The binder covered a mostly helical surface on a LuxR-family regulatory protein from Actinomycetota, possibly a single domain of it. There, a helix with exposed hydrophobic side chains and charged residues toward either end lay beside a short loop.

Target sequence: MLVLSAYVGQAFATDRLTEREREVLAAMAEGLGNTAIAQRLVVTEGAEYKHIRSIFAKLDLPPDDRADRRVTAVLRYLDAAR

Starting binder: SDEGLSEEELEERNRKRVKEALAEAKEEYERFLEENPETATEEDLLRIAKRELRKKGVDANADPAAAAALARVHHEYMRRLRARRA

The binder's third helix made most of the contacts. Its Ala67, Leu70, Ala71, His74 and His75 followed the target's hydrophobic strip of Val71, Val74, Leu75 and Leu78, while Lys50 in its second helix paired with target Asp68. All structures and binding effects described here were computed, not measured. Every substitution was in the binder, and each variant was compared with the working design, the best up to that point.

With tyrosine in place of Asn61, predicted affinity was essentially unchanged. This loop residue gave up its hydrogen bond to target Asp68 and leaned on target Arg66 instead. The hydrogen bond seemed dispensable, or the new packing compensated for it. Asn61 stayed.

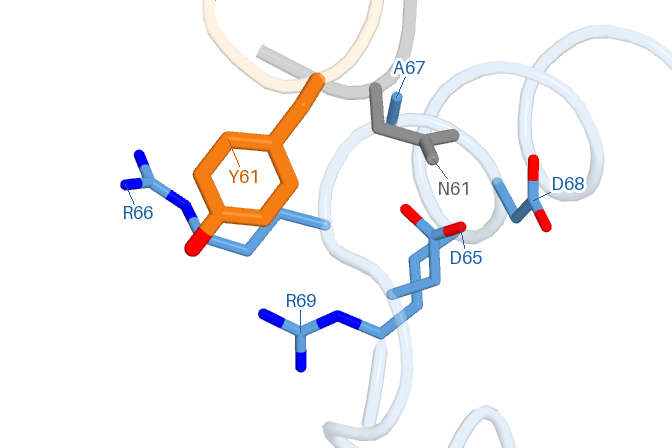
Tyrosine in place of Asn61 near target Arg66 and Asp68, with the old side chain gray, the new one orange and target residues blue. In every panel, a dashed line is a polar contact in that particular model; the description keeps to bonds found in a majority of the models.

A variant with aspartate in place of Asn61, leucine in place of Ala65, valine in place of Ala68 and glutamate in place of Arg72 came out far behind in the prediction. It could not be placed reliably on the target. Aspartate may have been repelled by target Asp68, or valine crowded against target Ala29, but neither was tested alone.

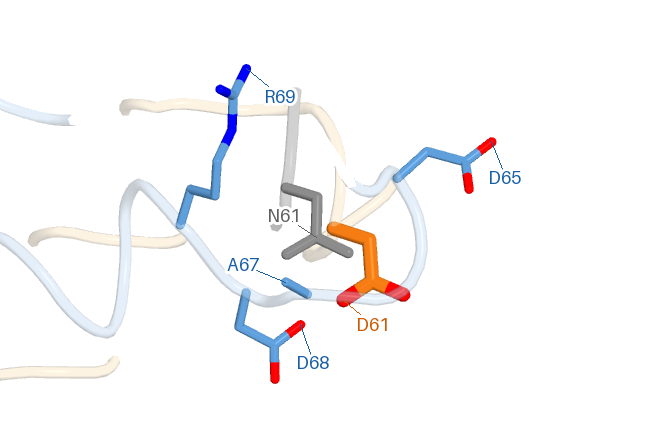
Aspartate in place of Asn61, overlaid on the earlier pose near target Asp65 and Asp68.

Proline in place of Ala67 was expected to reduce affinity, and the binder's position became uncertain. The alanine had rested on target Arg70 and Val71. Proline lacks a backbone amide hydrogen and may have distorted the third helix where it met them.

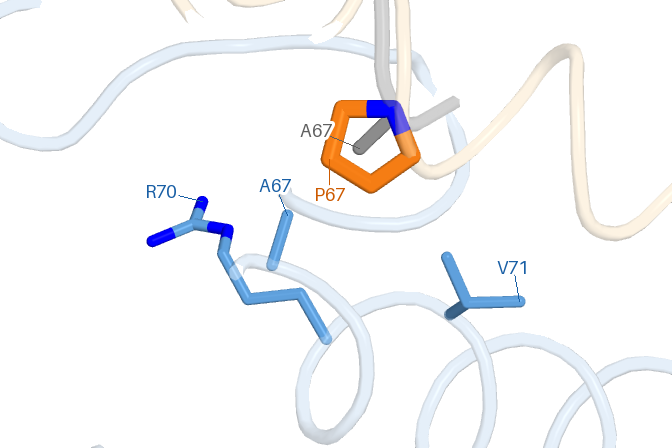
Proline in place of Ala67, beside target Arg70 and Val71.

Predicted affinity fell sharply with histidine in place of Ala68 and glycine in place of Ala71. No dependable complex emerged. The first alanine had fitted against target Ala29, and the second against target Val74 and Leu75. An imidazole may have been too bulky, while glycine removed a packing methyl group and tends to loosen helices.

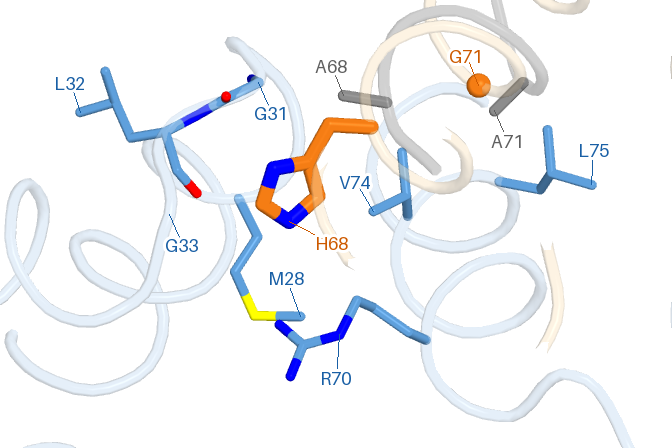
Histidine in place of Ala68 and glycine in place of Ala71, with target Met28, Val74 and Leu75.

Glycine in place of Ala60, aspartate in place of Pro64, asparagine in place of Arg72 and lysine in place of Arg79 together had a strongly negative predicted effect. The pose was unresolved. Pro64 had lain against target Gly33 and Arg70, and Arg72 had hydrogen-bonded to the backbone of target Ala29, so shorter polar replacements could have cost either anchor.

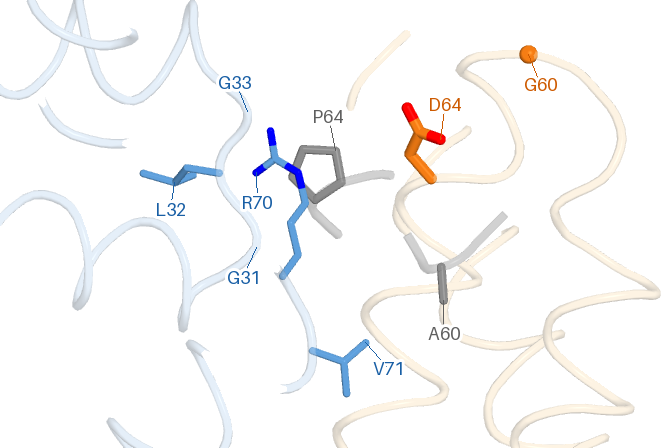
Aspartate in place of Pro64 and glycine in place of Ala60, superposed on the earlier pose near target Gly33, Arg70 and Val71.

Glutamate in place of Ala65 came out ahead in the prediction and gave a new working design. Where alanine had only grazed target Gly31, the two backbones now shared a hydrogen bond. The binder also shifted, bringing its Leu46 onto target Leu75. Since that bond did not involve the carboxylate, the benefit probably arose indirectly, through how the helix sat.

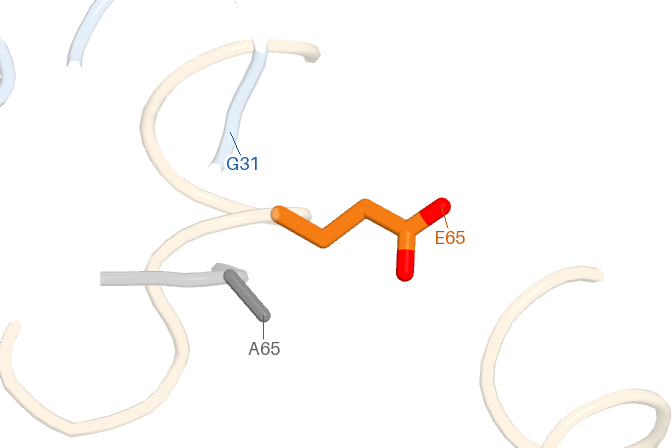
Glutamate in place of Ala65, next to target Gly31.

With aspartate in place of Ala62, predicted affinity fell, and the alanine was retained. Neither residue made a lasting contact from this loop position, so the contacts offered no explanation.

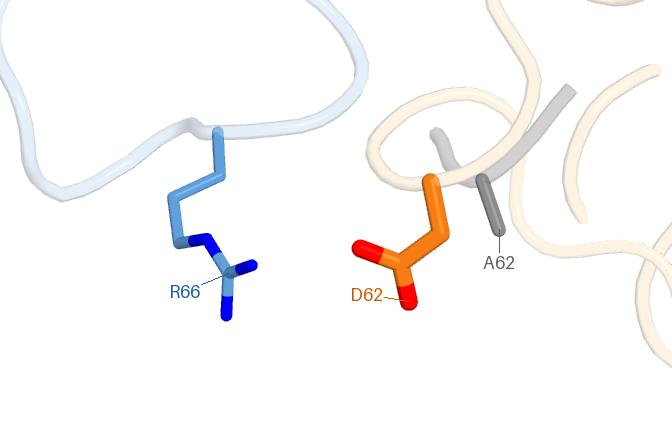
Aspartate in place of Ala62, with target Arg66.

Valine in place of Ala67, leucine in place of His75 and alanine in place of Arg84 were together expected to enhance affinity, and all were carried forward. Valine reached target Val71 as well as Arg70. Leucine gave up histidine's hydrogen bonds but packed against target Leu75, Leu78 and Asp79, while position 84 remained out of contact.

The binder moved again, losing the Gly31 hydrogen bond and the Leu46 contact, and its Arg79 and Arg82 formed salt bridges with target Asp79. Plausibly, nonpolar side chains suited the strip and left the charge to the arginines, though the contributions could not be separated.

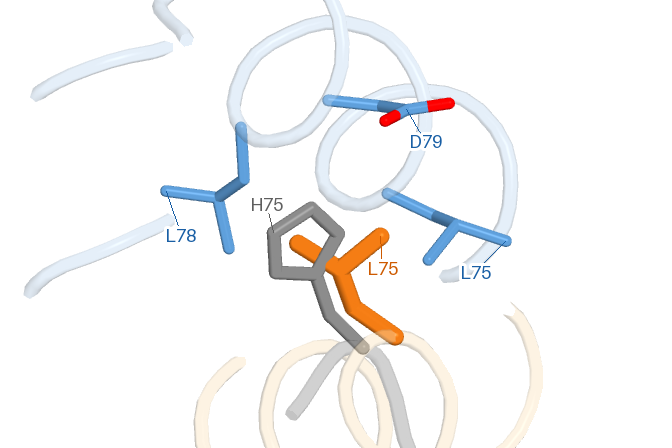
Leucine in place of His75, facing target Leu75, Leu78 and Asp79.

The predicted effect of proline in place of Ala60 was strongly negative. Alanine's faint contact with target Val71 disappeared, as did the packing of binder Leu70 on that residue. Proline's restricted backbone may have reshaped the loop leading into the third helix.

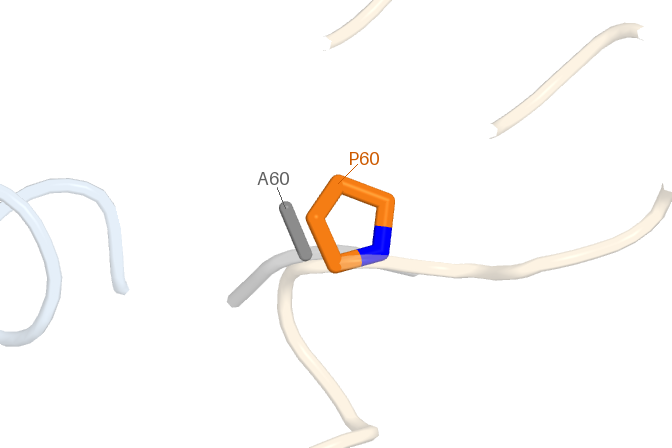
Proline in place of Ala60, with no target residue near enough to be shown.

Arginine in place of Leu75 was expected to reduce affinity greatly. It still lay against target Leu75 and Leu78, and even added a hydrogen bond to the latter's backbone and a salt bridge to target Asp79. However, binder Arg79 lost its own bridge to that aspartate, and binder Leu70 left target Val71. The new charge apparently competed for an existing partner at a spot better suited to leucine.

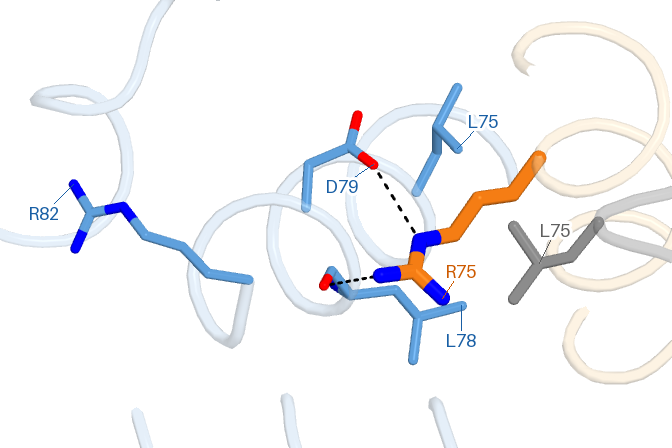
Arginine in place of Leu75, among target Leu75, Leu78, Asp79 and Arg82.

A variant with glutamine in place of Glu42, threonine in place of Asn61, alanine in place of Val67 and isoleucine in place of Arg79 came out about level in the prediction and was not kept. Position 42 touched nothing, and threonine exchanged a hydrogen bond to target Ala67 for packing on target Arg66 and Ala67. Position 67 lost target Val71, which binder Ala71 picked up. Isoleucine gave up the bridge to target Asp79 but also removed a positive charge beside target Arg82, so gains and losses may have cancelled.

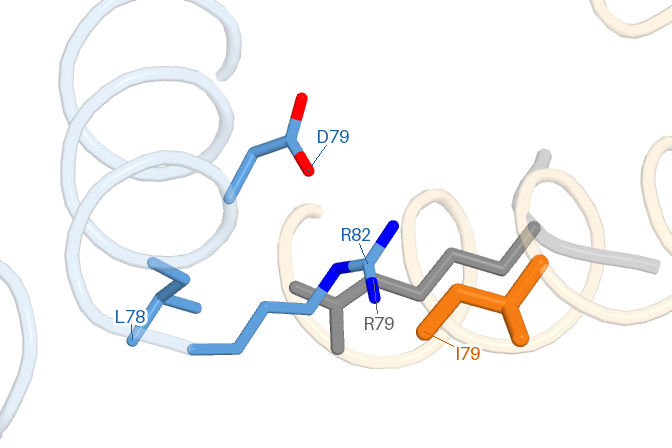
Isoleucine in place of Arg79, near target Asp79 and Arg82.

Predicted affinity rose with valine in place of Ala60 and valine in place of His74, and this became the working design. Val60 settled against target Ala67. Binder Val74 kept the histidine's contact with target Leu75, offering it a wholly nonpolar partner, and binder Arg79 no longer pressed against target Arg82. Either valine could have been responsible.

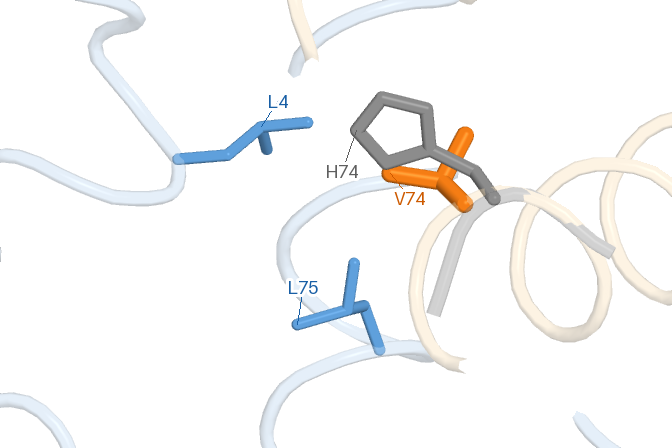
Valine in place of His74 near target Leu4 and Leu75, with the previous binder overlaid on the new pose.

Serine in place of Glu43, with alanine in place of Val67, came out behind in the prediction. Position 43 was out of contact throughout. Position 67 again lost target Val71, and binder Ala71 lost target Leu75, although the Gly31 hydrogen bond returned. Thinner packing was a likely cause, but the same reversion had been tolerated alongside other substitutions.

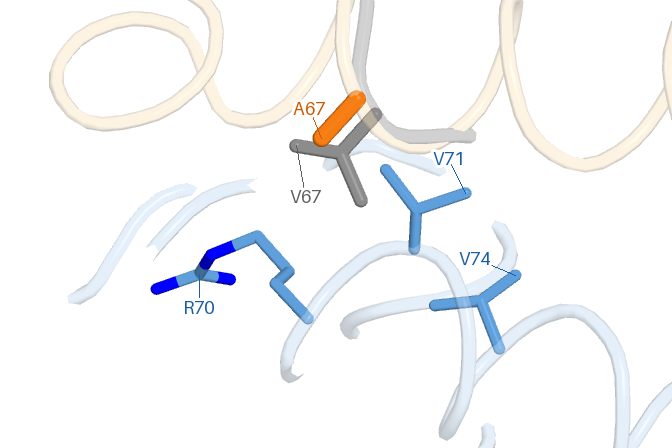
Alanine in place of Val67, opposite target Arg70, Val71 and Val74.

The predicted effect was negative for glycine in place of Glu43, serine in place of Glu65 and alanine in place of Arg72. Glycine made no contact, and serine only brushed target Gly31. Alanine could not supply arginine's hydrogen bond to target Ala29 and scarcely reached target Leu78. That was the most visible loss, though glycine might also have weakened the second helix.

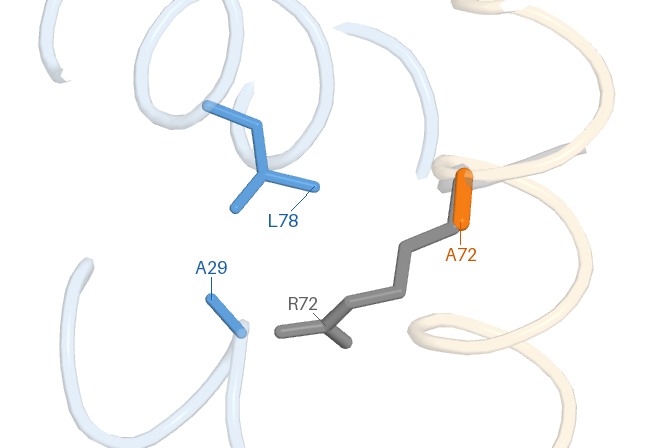
Alanine in place of Arg72, with target Ala29 and Leu78.

Arginine in place of each of Lys16, Lys26 and Glu43, with histidine in place of Asn36, raised predicted affinity, and all were adopted. None held a steady contact with the target. Yet binder Glu42 now packed against target Leu75 and bridged to target Arg76, and binder Leu46 met target Val71, while binder Met78 left target Leu75. The second helix seemed to have engaged more closely, for reasons the contacts did not reveal.

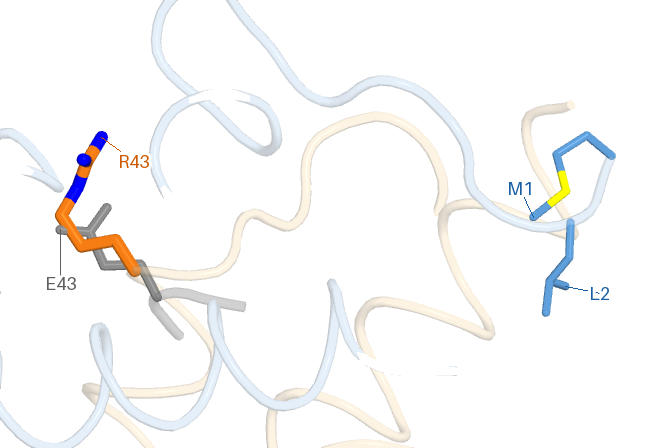
Arginine in place of Glu43, with target Met1 and Leu2.

Predicted affinity dropped steeply with valine in place of both Leu70 and Arg82 and tyrosine in place of both Arg72 and Leu75. No trustworthy pose remained. The original residues had covered target Val71, Leu75 and Leu78 and made polar bonds to target Ala29 and Asp79. The valines may have been too short and the rings too large.

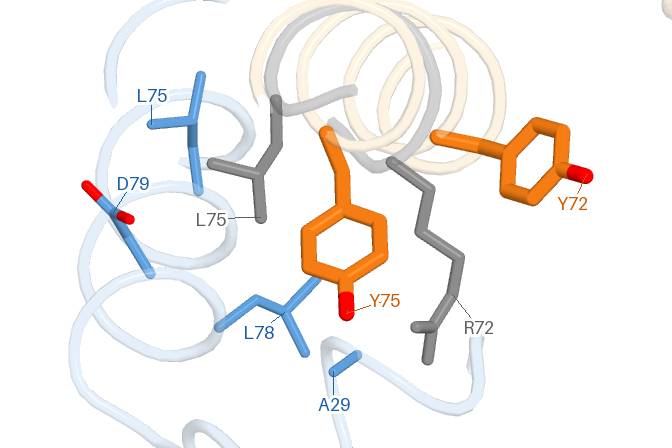
Tyrosines in place of Leu75 and Arg72, set on the earlier pose near target Ala29, Leu75, Leu78 and Asp79.

Alanine in place of both Glu20 and Val60, with asparagine in place of Asp63, made no appreciable difference to predicted affinity and was not adopted. Positions 20 and 63 had no steady partners, and position 60 nearly lost touch with target Ala67. This hinted that binder Val74 had mattered more in the earlier pair of valines.

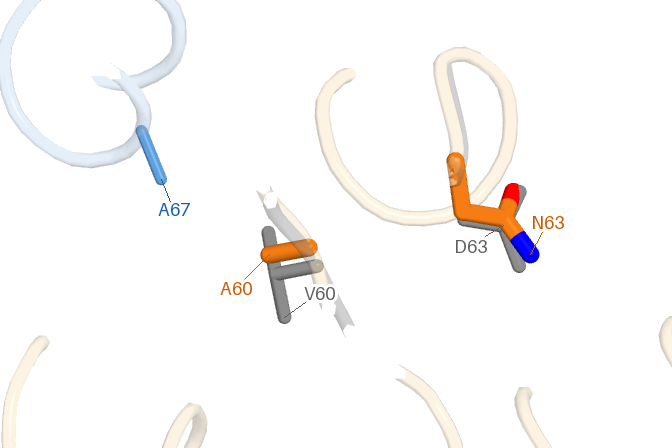
Alanine in place of Val60 and asparagine in place of Asp63, near target Ala67.

Methionine in place of Glu42, isoleucine in place of Leu46, glutamine in place of Asn61 and threonine in place of Leu75 came out far behind in the prediction. The binder's placement was unreliable. Methionine could not preserve the salt bridge to target Arg76, and threonine offered target Leu75 and Leu78 less nonpolar surface. Position 61 had tolerated other side chains, making it a less likely cause.

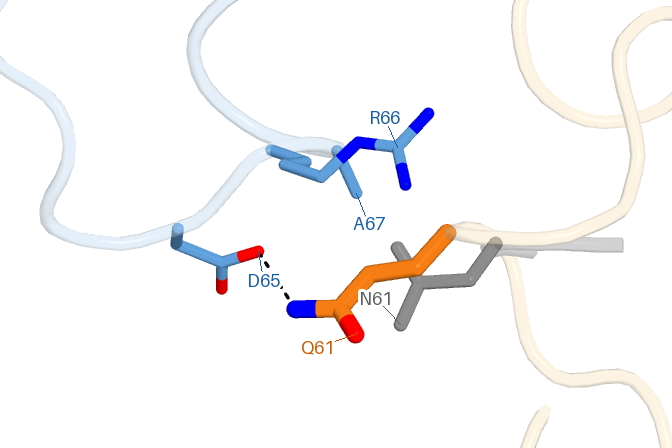
Glutamine in place of Asn61, beside target Asp65, Arg66 and Ala67.

Serine in place of Pro64 and leucine in place of Ala71 were expected to reduce affinity substantially. Position 64 moved from target Leu32 and Gly33 to target Asn34, and position 71 traded target Leu75 for target Arg70. The binder shifted and gained some contacts, but lost the bridge to target Arg76 and its packing on target Gly31. Leucine may have wedged the helices out of register, although the missing proline could also have contributed.

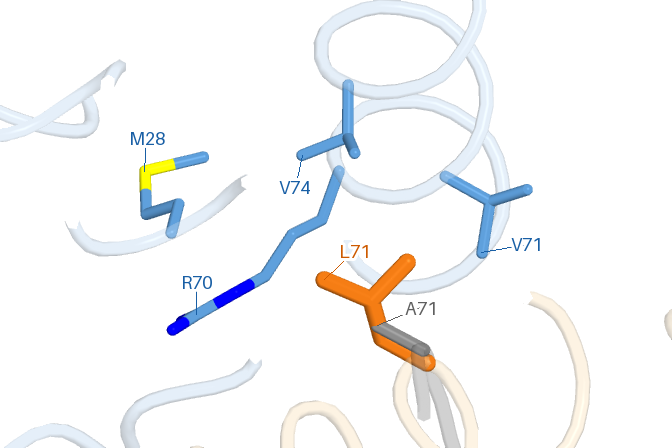
Leucine in place of Ala71 near target Arg70, Val71 and Val74, with the previous binder superposed on the new pose.

The best design overall carried Arg16, Arg26, His36, Arg43, Val60, Glu65, Val67, Val74, Leu75 and Ala84. It came out far ahead of the start in the prediction, with a confidently modelled interface.

Final binder: SDEGLSEEELEERNRRRVKEALAEAREEYERFLEEHPETATERDLLRIAKRELRKKGVDVNADPEAVAALARVVLEYMRRLRAARA

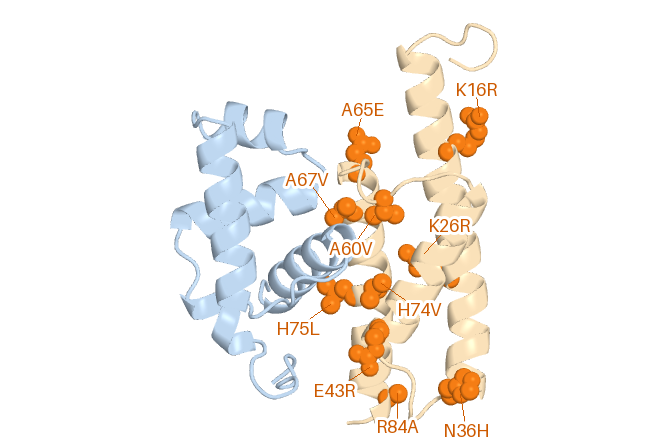
The final complex, with the target pale blue, the binder pale orange and side chains that differ from the start as orange spheres.

The predictions favored a closely fitting nonpolar face against target Val71, Val74, Leu75 and Leu78, supplied by binder Leu46, Val67, Leu70, Ala71, Val74 and Leu75. Alanine appeared to suit binder positions 68 and 71, with Pro64 and Glu65 against the target's loop and a long arginine at 72 reaching the backbone of target Ala29. Several of these preferences rested on combined substitutions.

Complementary charges sat around the rim: binder Glu42 with target Arg76, binder Lys50 with target Asp65 and Asp68, and binder Arg79 and Arg82 with target Asp79. Binder position 61 seemed permissive. The predictions argued most directly against proline at binder positions 60 and 67, aspartate at 62 and arginine at 75, and more tentatively against bulk at 68 or 71 and shortening Arg72.